# Substitutions in a minibinder against ribosomal protein uL23

Target, large ribosomal subunit protein uL23 from Chthonomonas: MRDPHEIIERPLLTEKTNAQAGLNKYHFRVRLDANKFEIAQAIQTIYAHQGVKVLSVNTMRVKGKKRRALVRGGKPGYSPTWKKAIVTTDRPLTLFEGV

Starting binder, 67 residues: GDDDDPNSPLTAQIVKYKGRTYQLYFYMSKKKQRVRVMDKNGRFYPPAVVKSRAEGVAYMKRIIDAQ

Predicted structure:
Amino acid sequence: MRDPHEIIERPLLTEKTNAQAGLNKYHFRVRLDANKFEIAQAIQTIYAHQGVKVLSVNTMRVKGKKRRALVRGGKPGYSPTWKKAIVTTDRPLTLFEGV
Amino acid sequence: GDDDDPNSPLTAQIVKYKGRTYQLYFYMSKKKQRVRVMDKNGRFYPPAVVKSRAEGVAYMKRIIDAQ
Repeated sequence: MRDPHEIIERPLLTEKTNAQAGLNKYHFRVRLDANKFEIAQAIQTIYAHQGVKVLSVNTMRVKGKKRRALVRGGKPGYSPTWKKAIVTTDRPLTLFEGV
Repeated sequence: GDDDDPNSPLTAQIVKYKGRTYQLYFYMSKKKQRVRVMDKNGRFYPPAVVKSRAEGVAYMKRIIDAQ
């Protein structure tokens, strides 16, 4: 397995994702080439000390945003497509420990 | 290899066996149903082709007993 922290890039924290945390659903930005098994394993490995079990992983690709031209005389650039994962656990997950 | 189907979630069946809990993930790959078993520490066991969920549970018991 690749380094779990390379697979799970960061949690996504918005009002909508915070509301879903009450349902044990957590949103992450993940590597574009990560599959659902790698994501499930990475989450369970990172948070094993909390005793969580990954019940579900759902993934989707998110289109990058159109941006103004980044170079003189160039075409407008786009931010890259990225992958989002929604992970459901059997118990509440604390995303930030040791702060 | 094992394809990532964007239209279906990966979901677990929770099975208790010999005082421990395991997640069984059933999925389609290369037109066959397969099972992967994960323990509480994130260890995946080798996958197997299965015809049913009952076969997946039997496979889990067999690989755990072989430890």

The site on the target comprised a helix (Lys36, Phe37, Ala40, Gln41, Gln44), a strand (Leu55 to Thr59) and nearby loop residues, including Lys53 and Val54. The binder's first strand paired with the target strand, while its other strands and loops reached the helix. All structures and outcomes here were computed, and none was tested experimentally. Each mutant was compared with the current lead, initially the starting binder.

## Phe44Met

The binder's loop residue Phe44 rested against target Phe37 and Gln41. With methionine there, binding was predicted to fall sharply. No reliable complex emerged, suggesting that a flexible chain could not replace the flat ring.

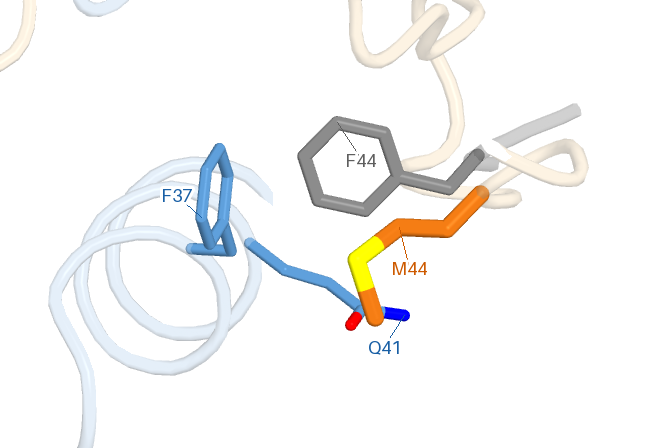
Phe44Met laid beside target Phe37 and Gln41, with the old side chain gray, the new one orange and target residues blue. These views use one predicted model apiece and draw its polar contacts as dashes; some don't hold up in repeat predictions, and the text doesn't count them.

## Gln23Val

Gln23, in the binder's second strand, hydrogen-bonded to target Gln44 and lay against Lys53. The prediction for valine was much worse. It only grazed target Lys53 and Val54, and binder Asp39 and Lys40 lost their backbone bonds to Gln44. Valine probably lacked the necessary reach and polarity.

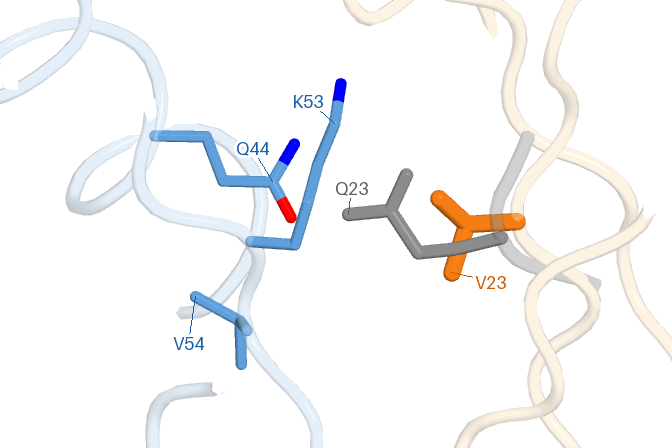
Gln23Val with target Gln44, Lys53 and Val54.

## Tyr25Phe

Tyr25, also in the second strand, hydrogen-bonded to the backbone of target Val54. Modelled binding rose with phenylalanine, and this mutant became the current lead. The ring lightly touched target Phe37, Ala40 and Val54, while binder Asp4 lost a salt bridge to target Lys83. In these greasy surroundings, burying the hydroxyl may have cost more than its bond repaid.

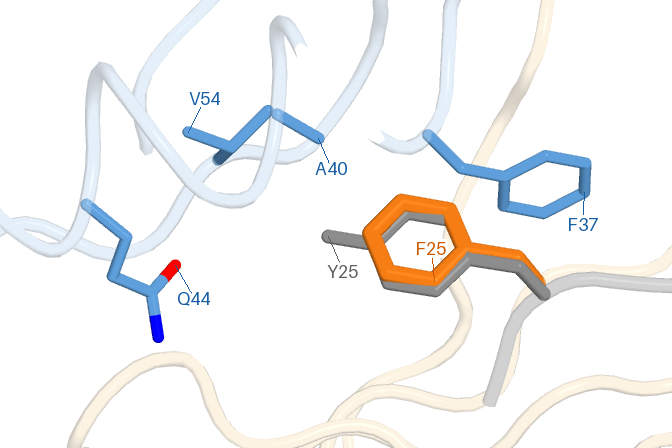
Tyr25Phe with target Phe37, Ala40, Gln44 and Val54.

## Met38Leu

Met38, in the binder's third strand, lay against target Gln41 and Gln44. Leucine brought a large decrease in predicted binding and no dependable placement on the target. Its branched shape may have fitted poorly where methionine could bend.

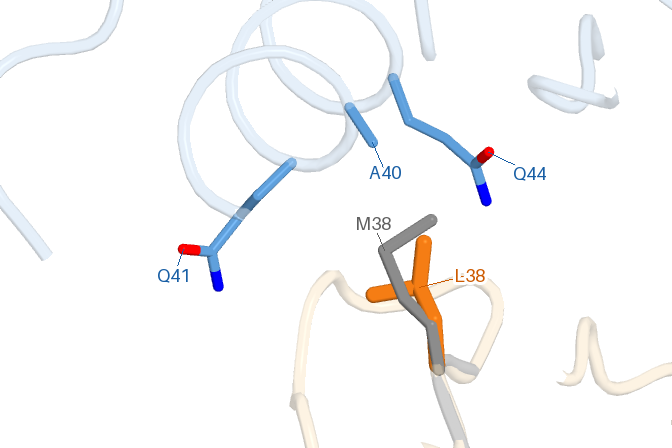
Met38Leu laid onto the lead's pose, with target Ala40, Gln41 and Gln44.

## Lys40Tyr

The binder's loop residue Lys40 bonded to target Gln44 through its backbone. With tyrosine, binding was expected to stay about level, so the lead was unchanged. Tyrosine brushed target Lys53, binder Asp3 gained contact with Phe37, and binder Thr21 and Gly42 lost contacts. Neither side chain appeared to contribute much.

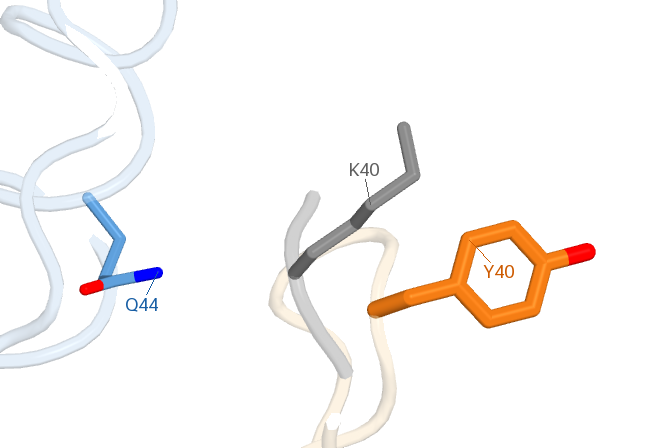
Lys40Tyr with target Gln44.

## Phe25Ala

The lead's Phe25 sat in light contact with target Phe37, Ala40 and Val54. Alanine was predicted to be far worse, and gave no credible complex. Removing the ring probably left a gap between the target's helix and strand.

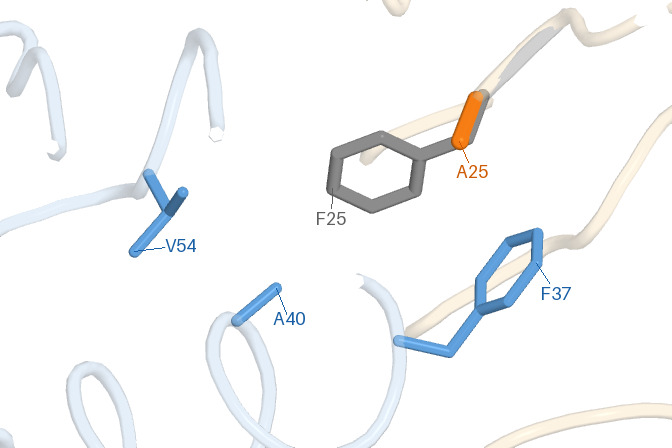
Phe25Ala laid onto the lead's pose, with target Phe37, Ala40 and Val54.

## Asp5Asn

Asp5, in the binder's opening loop, only grazed target Lys36 in the current lead. Asparagine sent modelled binding steeply downward, leaving the pose uncertain. Lost attraction to the lysine could have contributed, but so faint a contact did not explain the size of the drop.

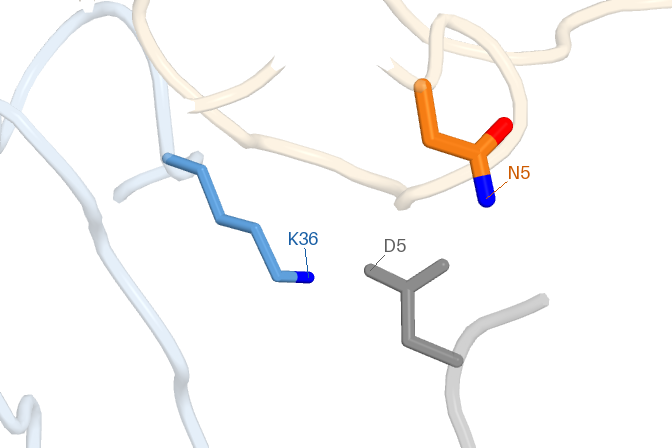
Asp5Asn laid onto the lead's pose, with target Lys36.

## Thr11Val

Thr11, in the binder's first strand, skimmed target Leu55 and Ser56. Valine made no real difference to predicted binding and was not kept. It made the same light contacts, although binder Leu10 lost its bond to Ser56. Both residues are branched and suit strands, so the hydroxyl seemed dispensable.

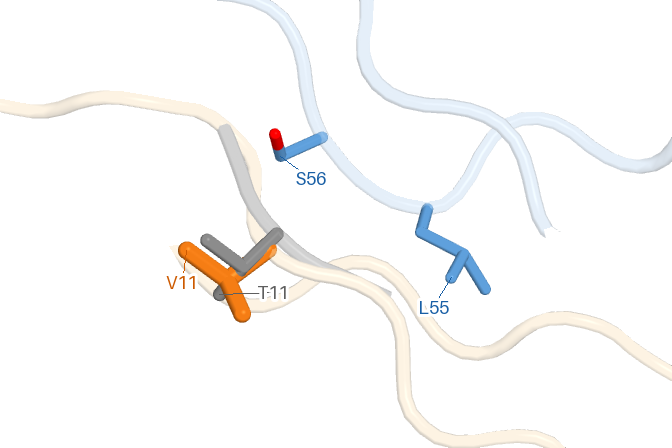
Thr11Val with target Leu55 and Ser56.

## Arg36Thr

Arg36, in the binder's third strand, leaned on target Phe37. With threonine, binding was predicted to weaken. The shorter residue scarcely reached the ring, and binder Pro9 and Leu10 lost contacts with target Asn58 and Ser56, respectively. Arginine's length and flat charged tip probably covered the ring better.

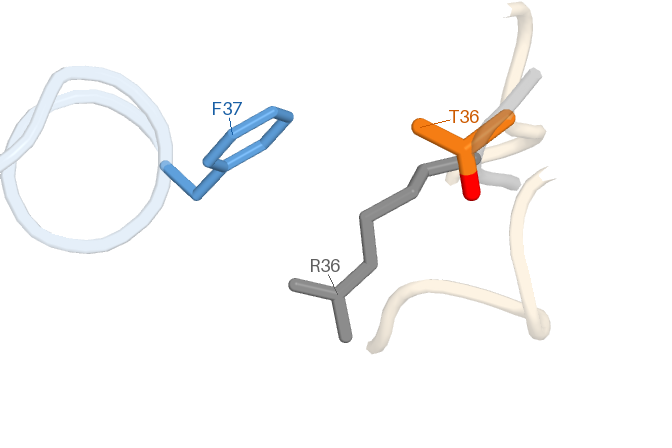
Arg36Thr with target Phe37.

## Phe44Leu

Binder Phe44 still lay against target Phe37 and Gln41. The prediction for leucine was much worse, with no trustworthy pose. Together with the methionine mutant, this suggested that the position needed an aromatic face rather than hydrophobicity alone.

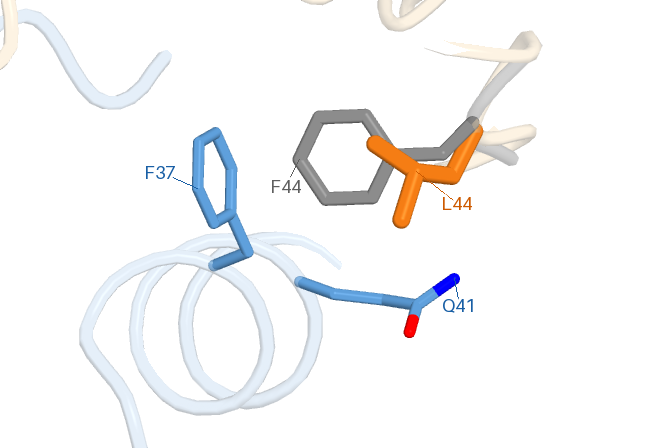
Phe44Leu laid onto the lead's pose, with target Phe37 and Gln41.

## Ala12Met

Ala12, in the binder's first strand, touched target Leu55 and paired with its backbone. Modelled binding declined with methionine. It kept the pairing and reached target Val54, but binder Pro9, Leu10 and Ile14 each lost a contact along the target strand. The added bulk probably disturbed its neighbours' fit.

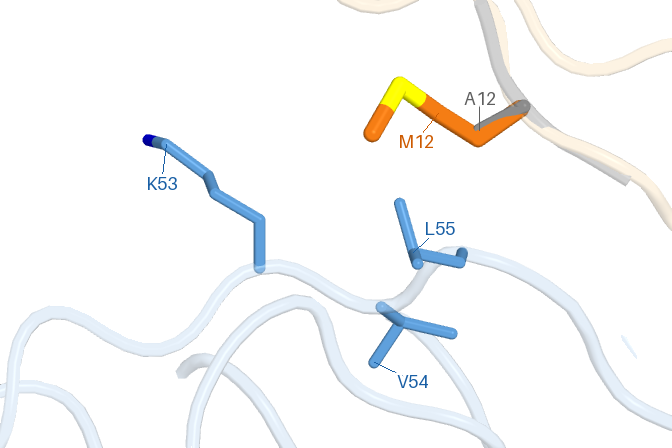
Ala12Met with target Lys53, Val54 and Leu55.

## Phe25Ile

Binder Phe25 lightly met target Phe37, Ala40 and Val54. Isoleucine produced a large decrease in predicted binding, and no convincing complex formed. Although hydrophobic, it presumably could not fill the space as a ring did.

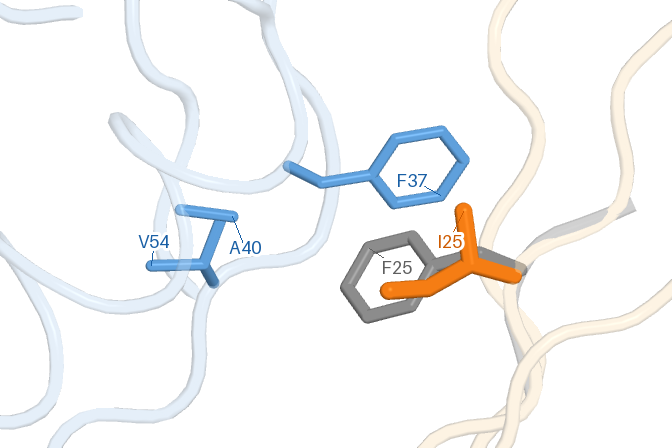
Phe25Ile laid onto the lead's pose, with target Phe37, Ala40 and Val54.

## Ile14Thr

Ile14, in the binder's first strand, nestled against target Lys53 and Leu55. With threonine, binding was expected to drop steeply. The new residue held no lasting contact, and binder Thr21 also lost touch with Lys53. A smaller, polar side chain probably failed to cover the leucine and the lysine's hydrocarbon stem.

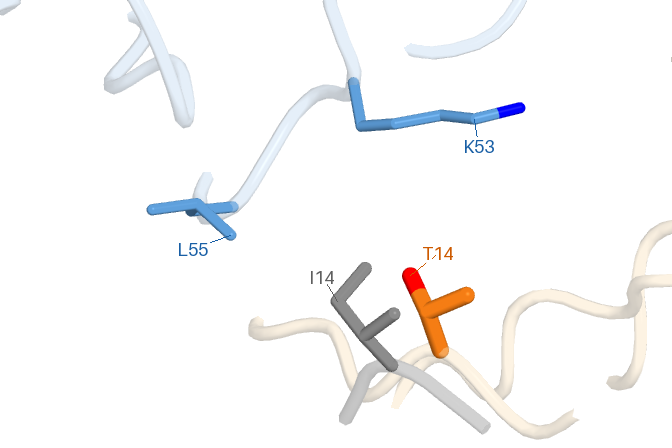
Ile14Thr with target Lys53 and Leu55.

## Asn41Asp

The binder's loop residue Asn41 just brushed target Thr45. Aspartate was predicted to be far worse and yielded no reliable pose. The contacts did not explain this, though a negative charge may have been unwelcome in this loop.

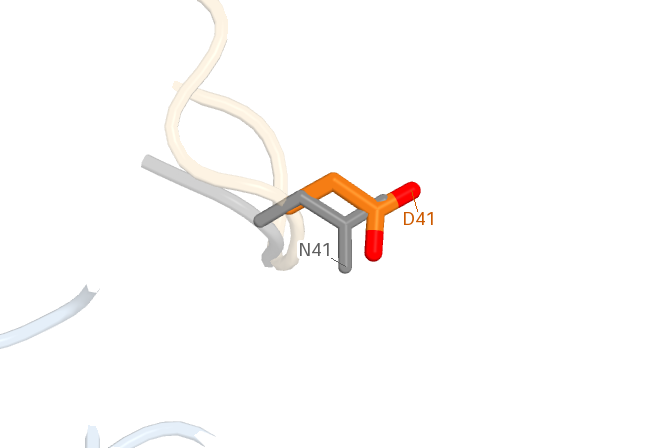
Asn41Asp laid onto the lead's pose, with no target residue close enough to draw.

## Asn41His

The same binder residue, Asn41, had only its faint contact with target Thr45. With histidine, modelled binding hardly moved, and the lead stood. The contact persisted, suggesting that aspartate's charge had mattered more than the loss of asparagine.

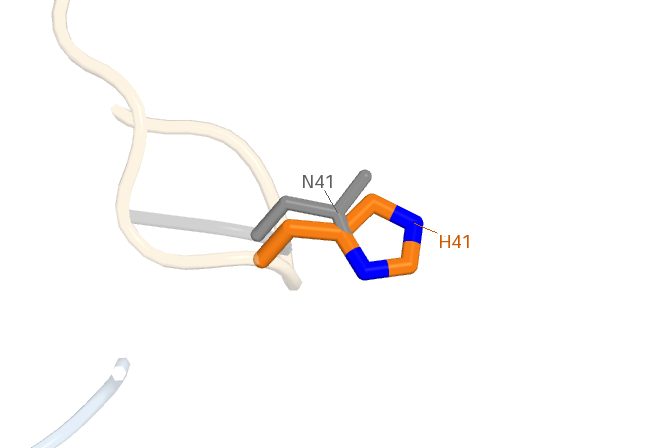
Asn41His, with no target residue close enough to draw.

## Leu10Ile

Leu10, in the binder's first strand, lay against target Lys36 and Phe37, and its backbone bonded to Ser56 and Val57. Isoleucine increased predicted binding, and this mutant became the current lead. It preserved those contacts and also packed against Val57. Branching next to the backbone probably suited both the strand and the available space.

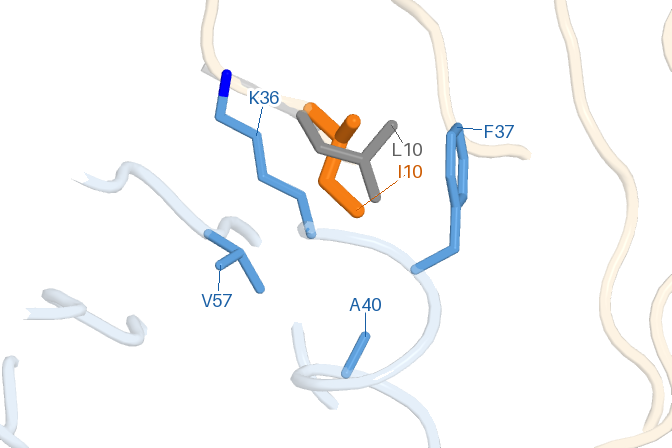
Leu10Ile with target Lys36, Phe37, Ala40 and Val57.

## The resulting design

The best design carried Tyr25Phe and Leu10Ile. It was predicted to bind far better than the starting binder, with a confidently modelled interface in which Phe25 now packed against target Ala40 and Val54.

Final sequence: GDDDDPNSPITAQIVKYKGRTYQLFFYMSKKKQRVRVMDKNGRFYPPAVVKSRAEGVAYMKRIIDAQ

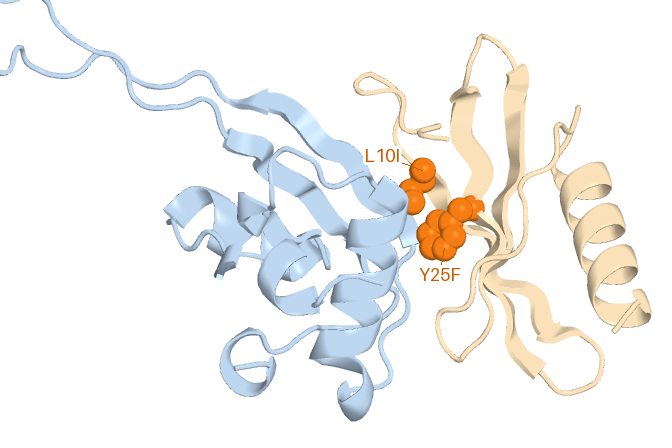
The whole final complex, with the target pale blue, the binder pale orange and the substituted side chains as orange spheres.

## What this target wants from a binder

The predictions favored a binder strand paired with target Leu55 and Val57, carrying a branched hydrophobic residue at position 10, a small one at 12 and isoleucine at 14. They also favored phenylalanine at binder position 25, between the target's helix and strand, and both Phe44 and the long Arg36 against target Phe37. Binder Gln23 supplied a polar link to target Gln44 and the backbone of Val54. Asp5 and Met38 were best retained, although the reasons were less clear.

Binder positions 11, 40 and 41 each tolerated a substitution without predicted gain. The changes to avoid were non-aromatic replacements at 25 or 44, shorter side chains at 14, 23 or 36, extra bulk at 12 and aspartate at 41.